The target is the immunity protein Imm1 from Actinomycetes.

Target sequence: MWVMHTGTDTVRAPSRDTMFRAIQAATSHGQGEIWLEHRDGPALGIVLGQTRAMVLRLEEAGDAGYHAVDLTAAPIPSDTYTLSNGQVDEYDDRDTVNAHHVLSIVDHFLATGERWTGVVWHNDGEDP

Starting binder sequence: DDLVREVVKEVIKEMKASGDLPADLVLSAYEMEKIFKAVAARLRAAGKSSREDIRTATRNFLLELVDSGQIDEWNAYNNQ

Folding the sequences together gives this model.
Amino acid sequence: MWVMHTGTDTVRAPSRDTMFRAIQAATSHGQGEIWLEHRDGPALGIVLGQTRAMVLRLEEAGDAGYHAVDLTAAPIPSDTYTLSNGQVDEYDDRDTVNAHHVLSIVDHFLATGERWTGVVWHNDGEDP
Amino acid sequence: DDLVREVVKEVIKEMKASGDLPADLVLSAYEMEKIFKAVAARLRAAGKSSREDIRTATRNFLLELVDSGQIDEWNAYNNQ
Repeated sequence: MWVMHTGTDTVRAPSRDTMFRAIQAATSHGQGEIWLEHRDGPALGIVLGQTRAMVLRLEEAGDAGYHAVDLTAAPIPSDTYTLSNGQVDEYDDRDTVNAHHVLSIVDHFLATGERWTGVVWHNDGEDP
Repeated sequence: DDLVREVVKEVIKEMKASGDLPADLVLSAYEMEKIFKAVAARLRAAGKSSREDIRTATRNFLLELVDSGQIDEWNAYNNQ
């Protein structure tokens, strides 16, 4: 069973269409934090900026996980990200991907529970 | 950051062992991330970053959630 968090809303057992519409709305607005998690399973966290997205995949709660990277991008931020609690974060462009990849990442994650190989992922758990 | 995550996980384990949190507490990935971000925000606002500061901020935040009933609500959901 999937659960979707969209800031103030928690939707239990959302349809695929509901999840895709939420991501498309956040992409269109150039902001939003969306979490998709399977009960007792993997989770995908997405923070949308104006043109880029930070994407985090966790195997289980509390893990450092993996985040999607863009190896062609600079290690400097060019976008801003507003989390559901109002906190504004900056991520280096290299630690984000173009927002047009988000639906592919989500589609693959919902189908398999895994990281989409159309982008590169960094293991955040390997740091000292 | 990585230190905040590690210390928050340690404090949760300690508080479950001490009885300050339910021993059977299960937190979802989203709930864990909310805790990480809230603790980090409080530390940033206070200009604090030491391990002991993180421990204190974590305990205080979690005790607030206990007092408000939020921990019990999350645990009921996650133990269904």

All structures and changes in binding described here are computed, not measured.

## Ser28 to Glu

The binder bearing Ser28 to Glu is predicted to perform much like the starting design, which remains the current lead. This loop serine only grazes target Glu37 and Ala61. Glutamate hydrogen-bonds to target His5 and forms a salt bridge with Arg12, but repulsion from nearby target Glu37 may cancel these gains.

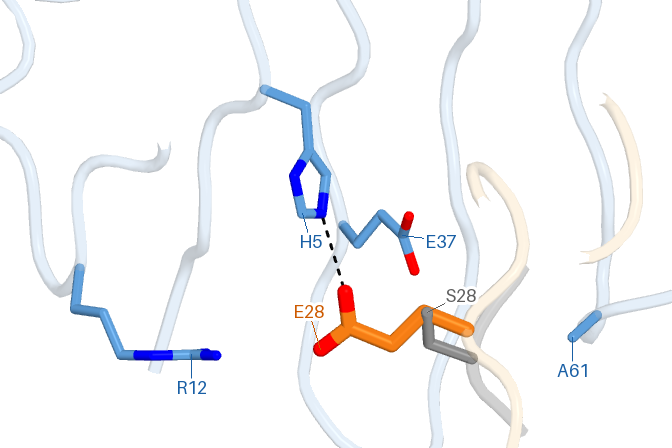
Ser28 to Glu, with the old side chain in gray, the new one in orange, and target His5, Arg12, Glu37 and Ala61 in blue. Each close-up shows one of several predicted models, with close polar atoms joined by dashes; the description keeps to bonds found in a majority of the models.

## Ser28 to Gln

Computed affinity following Ser28 to Gln is essentially unchanged, and serine stays. The neutral glutamine rests against target Glu37, while binder Lys37 gains a salt bridge with target Glu33, with no evident net benefit.

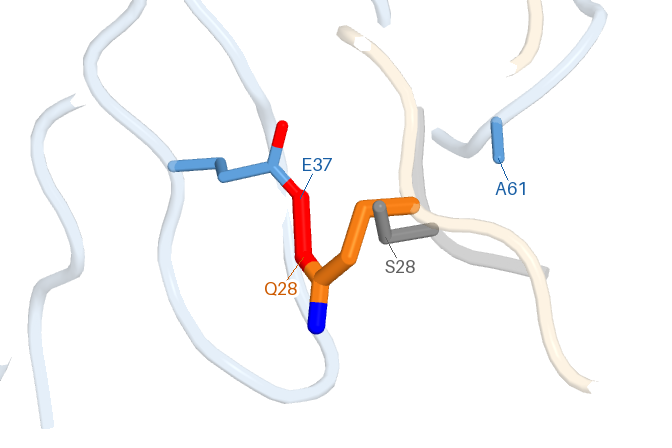
Ser28 to Gln, with target Glu37 and Ala61.

## Ala29 to Tyr

Versus the current lead, the Ala29 to Tyr variant is predicted to be the weaker binder and is set aside. Alanine, in helix 2, sits against target Ala61, whereas tyrosine cannot be placed reliably. The ring may be too large for this site.

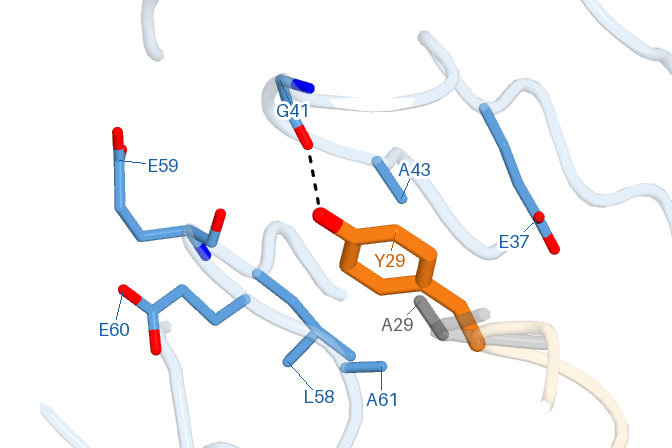
Ala29 to Tyr, with target residues including Glu37, Ala43, Leu58 and Ala61.

## Arg44 to Gly

Arg44 to Gly is predicted to leave binding about the same and is not retained. The helix 2 arginine only brushes target Gln87, and glycine makes no lasting contact, suggesting there is little here to lose.

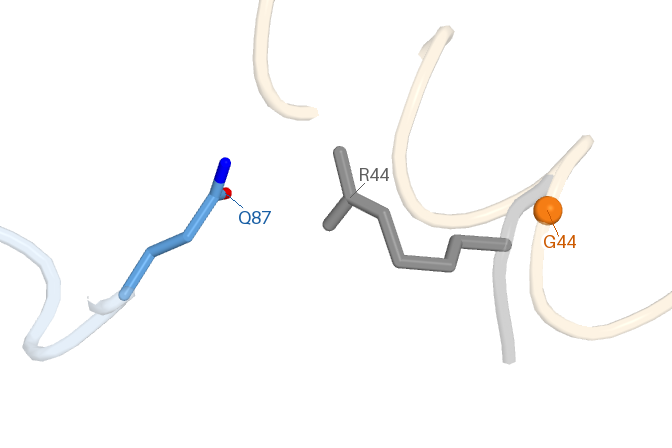
Arg44 to Gly, with target Gln87.

## Tyr77 to Phe

The binder bearing Tyr77 to Phe is predicted to outperform the current lead and takes its place. In helix 4, tyrosine lies against target Arg12. Phenylalanine keeps that contact, adds packing with target Val3 and Thr10, and hydrogen-bonds to Arg12 through its backbone. Removing the hydroxyl plausibly lets the ring settle against the nonpolar parts of these strand residues.

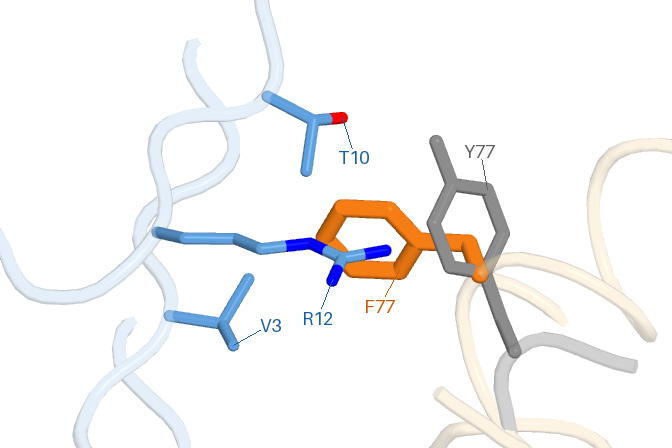
Tyr77 to Phe, with target Val3, Thr10 and Arg12.

## Ala41 to Ser

Modelled affinity following Ala41 to Ser is about the same, so alanine stays. Both residues skim target Gln87 from helix 2, and the added hydroxyl finds no hydrogen-bond partner on the target.

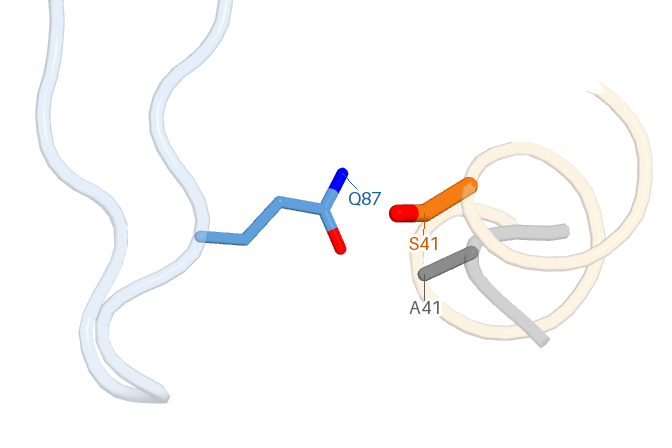
Ala41 to Ser, with target Gln87.

## Ala38 to Thr

Against the current lead, the Ala38 to Thr variant is expected to be the stronger binder and is carried forward. Alanine at this helix 2 position has no persistent target contact, while the larger, polar threonine just reaches target Asn85 and Gln87. Such light contacts do not by themselves explain the gain.

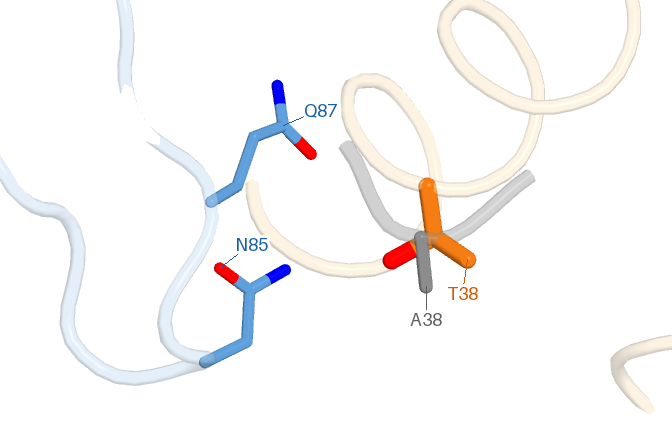
Ala38 to Thr, with target Asn85 and Gln87.

## Tyr30 to Arg

Tyr30 to Arg is predicted to weaken binding and is dropped. The helix 2 tyrosine packs against target His5, Trp35 and Ser84, hydrogen-bonding to Ser84 and, through its backbone, to Glu37. Arginine keeps the His5, Trp35 and Glu37 contacts but trades Ser84 for a hydrogen bond to the backbone of target Gly7. Binder Glu33 also gains contact with target Leu56. These additions apparently cannot make up for losing the rigid aromatic ring and the Ser84 contacts.

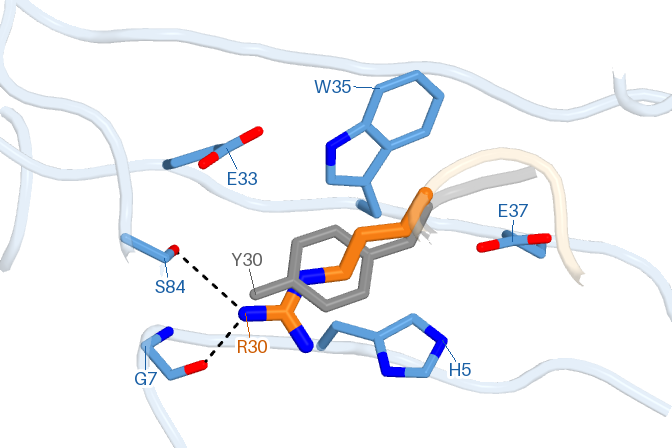
Tyr30 to Arg, with target residues including His5, Gly7, Trp35 and Ser84.

## Phe36 to Ala

The binder bearing Phe36 to Ala is predicted to underperform the current lead, so phenylalanine stays. From helix 2 it covers target Gly62, where the lack of a side chain lets a ring approach the loop backbone. Alanine loses this contact. Binder Arg5 also loses its hydrogen bond to the backbone of target Asp63 and its packing with Ala64, suggesting that the ring supports a wider hold on this loop.

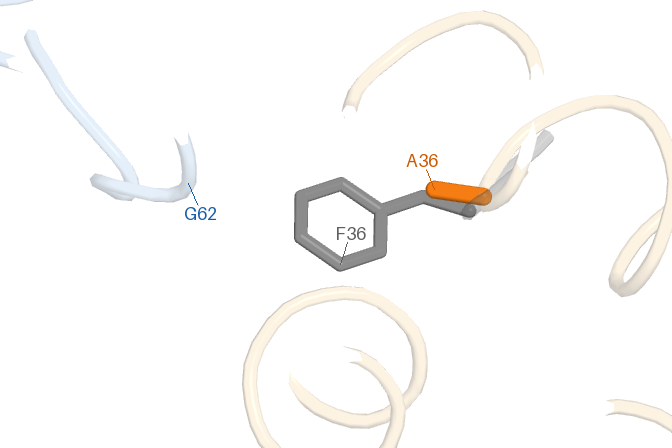
Phe36 to Ala, with target Gly62.

## Lys37 to Ser

Predicted affinity following Lys37 to Ser is roughly unchanged, and lysine is kept. Its salt bridge from helix 2 to target Asp89 gives way to faint contacts with target Leu83, Asn85 and Gln87. The bridge seems dispensable, as ion pairs competing with water often are.

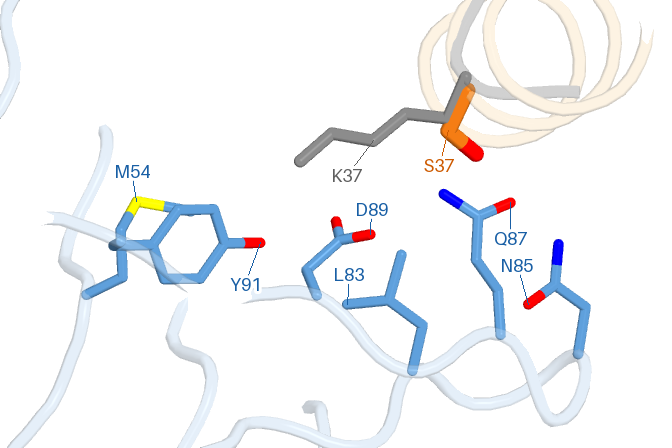
Lys37 to Ser, with target residues including Leu83, Asn85, Gln87 and Asp89.

## Ala29 to Leu

Versus the current lead, the Ala29 to Leu variant is predicted to be a far weaker binder and is discarded. In the lead, alanine nestles against target Trp35, Glu37 and Ala61, with its backbone hydrogen-bonded to Glu37. Leucine, like tyrosine, takes no well-defined position. Crowding is a likely cause, though the contacts do not show why the penalty is so large.

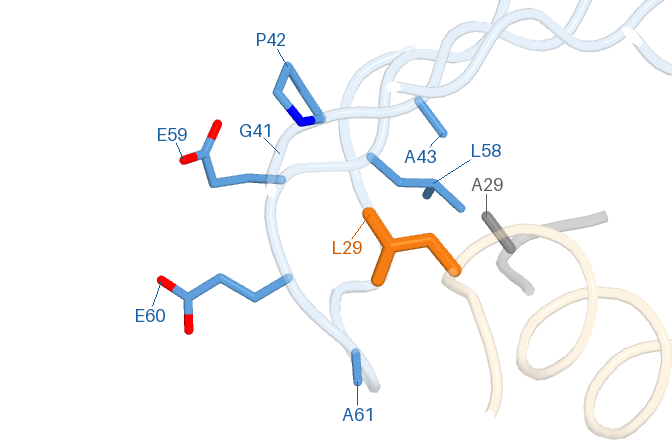
Ala29 to Leu, with target residues including Ala43, Leu58 and Ala61.

## Asn78 to Trp

In the calculations, Asn78 to Trp leaves binding about the same and is not adopted. The helix 4 asparagine has no stable target contact. Tryptophan packs against target Val3, Glu37, His38 and Arg39, and both its backbone and binder Asn79 hydrogen-bond to Arg39. Losses in helix 2 may offset this: binder Ala29 leaves target Trp35, Tyr30 loses its hydrogen bond to target Ser84, and Lys37 loses its bridge to target Asp89.

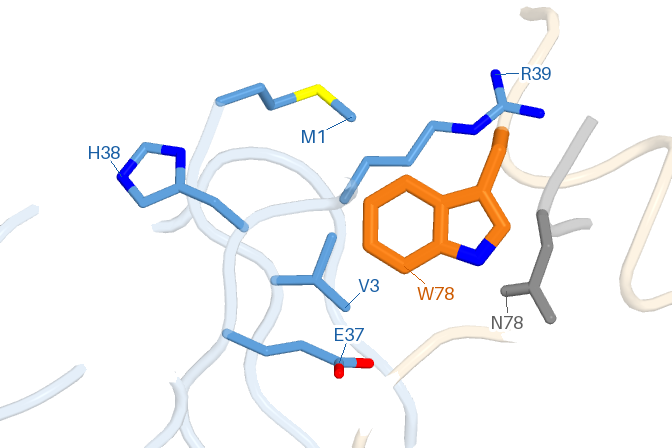
Asn78 to Trp, with target residues including Val3, Glu37, His38 and Arg39.

## Lys9 to Leu

The binder bearing Lys9 to Leu is expected to perform like the current lead, which stands. In this comparison, both helix 1 side chains merely brush target Gly62, so the charge seems to matter little.

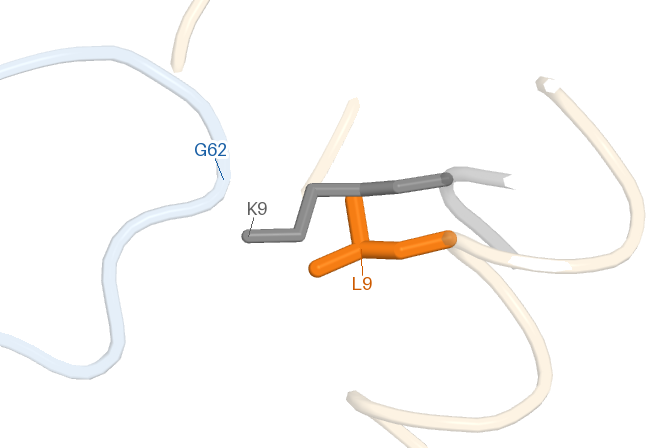
Lys9 to Leu, with target Gly62.

## Gln80 to Met

Computed affinity following Gln80 to Met turns out much the same, and glutamine stays. Either terminal residue leans on target Arg12. The backbones of binder Met80 and Asn78 gain hydrogen bonds to target Arg39, while binder Lys37 loses its bridge to target Asp89, an exchange with no apparent advantage.

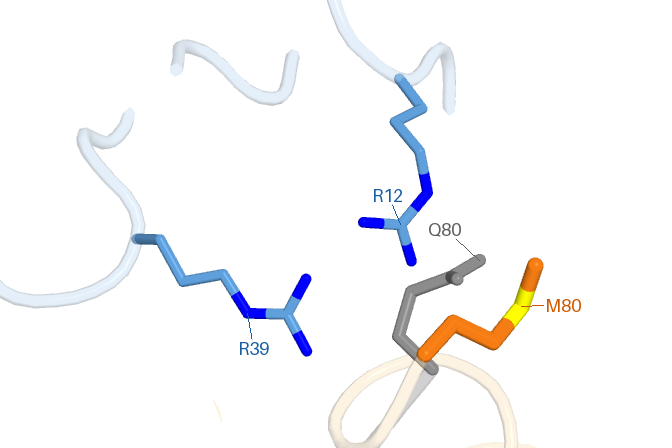
Gln80 to Met, with target Arg12 and Arg39.

## Ala29 to Arg

Relative to the current lead, the Ala29 to Arg variant is modelled as the weaker binder and is rejected. Arginine extends along target Pro42, Ala43 and Leu58 through Ala61, hydrogen-bonds to the Gly41 and Glu59 backbones, and pairs with Glu60. However, alanine's contacts with target Trp35 and Glu37 disappear, as does the hydrogen bond from binder Tyr30 to target Ser84. Binder Phe77 leaves target Thr10 and swaps its backbone hydrogen bond from target Arg12 to Arg39. Bulk here probably shifts the binder out of a better fit.

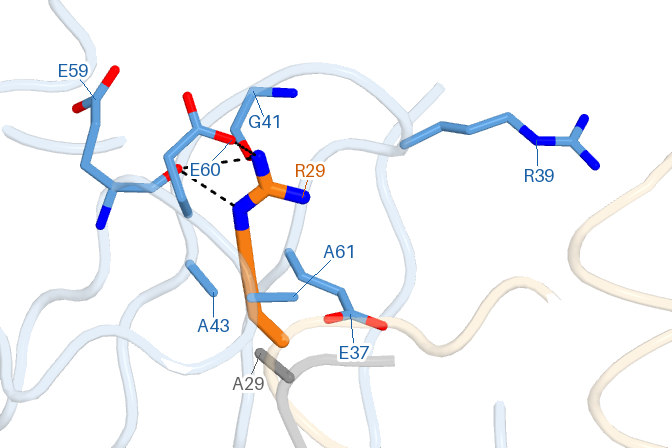
Ala29 to Arg, with target residues including Glu37, Gly41, Glu59 and Glu60.

## Asp2 to Asn

Asp2 to Asn is predicted to strengthen binding and joins the current lead. The helix 1 aspartate scarcely meets target Asp124, whereas asparagine hydrogen-bonds to the backbones of target Asp124 and Asp127. Its amide can donate hydrogen bonds, and removing a negative charge probably also eases the approach to this acidic segment.

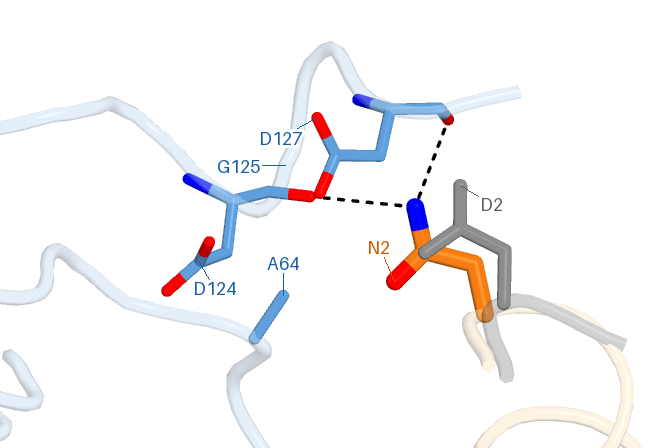
Asp2 to Asn, with target Ala64, Asp124, Gly125 and Asp127.

## Asn2 to Phe

The binder bearing Asn2 to Phe is predicted to fall short of the current lead, so asparagine stays. Phenylalanine forfeits the hydrogen bonds to target Asp124 and Asp127 and finds no consistent contact instead. Since both residues are neutral, asparagine's advantage likely lies in its polar amide.

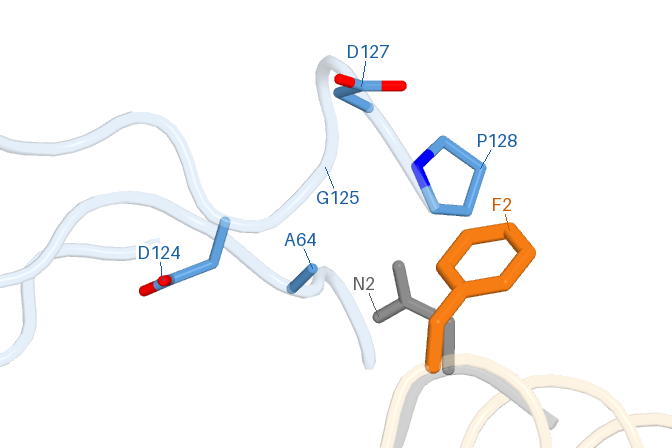
Asn2 to Phe, with target residues including Asp124, Asp127 and Pro128.

## Lys34 to Tyr

Predicted affinity following Lys34 to Tyr is higher, and the replacement is kept. Lysine, in helix 2, hardly reaches target Asn85, while tyrosine packs against that loop residue, plausibly because a flat ring offers a broader surface. The bridge from binder Lys37 to target Asp89 is lost, again suggesting that it contributes little.

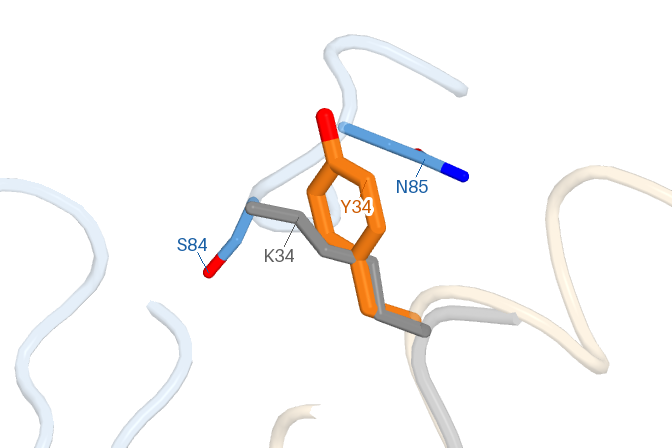
Lys34 to Tyr, with target Ser84 and Asn85.

## The resulting design

The best design combines Asp2 to Asn, Lys34 to Tyr, Ala38 to Thr and Tyr77 to Phe. It is predicted to bind far better than the starting design, and its interface is modelled with confidence.

Final binder sequence: DNLVREVVKEVIKEMKASGDLPADLVLSAYEMEYIFKTVAARLRAAGKSSREDIRTATRNFLLELVDSGQIDEWNAFNNQ

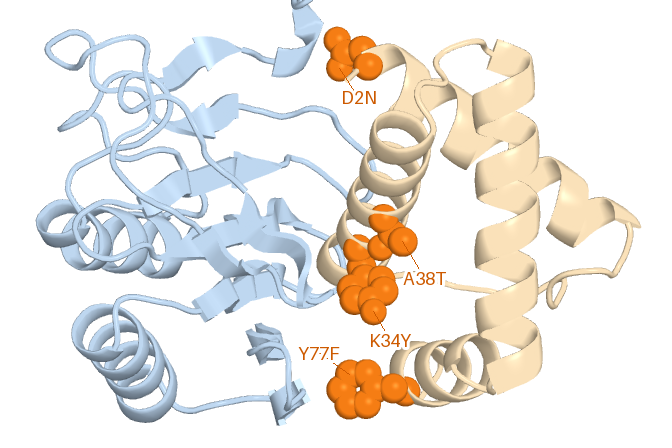
The final complex, with the target in pale blue, the binder in pale orange and the side chains that differ from the start as orange spheres.

At the center of the interface, the predictions favor a small residue at binder position 29, against target Trp35, Glu37 and Ala61. Around it they favor aromatic rings: Tyr30 on target His5 and Trp35, Tyr34 on target Asn85, Phe36 on target Gly62, and Phe77 on target Val3, Thr10 and Arg12. Neutral polar side chains are preferred at binder position 2, where asparagine bonds to the backbone of the target's acidic tail, and at position 38, where threonine hydrogen-bonds to target Asn85 in the final model.

The predictions argue against enlarging binder Ala29, removing the rings at positions 30 and 36, or placing an acidic or bulky nonpolar residue at position 2. The replacements tried at binder positions 9, 28, 37, 41, 44, 78 and 80 make little computed difference, and added contacts bring no predicted gain where they cost those of Ala29 and Tyr30.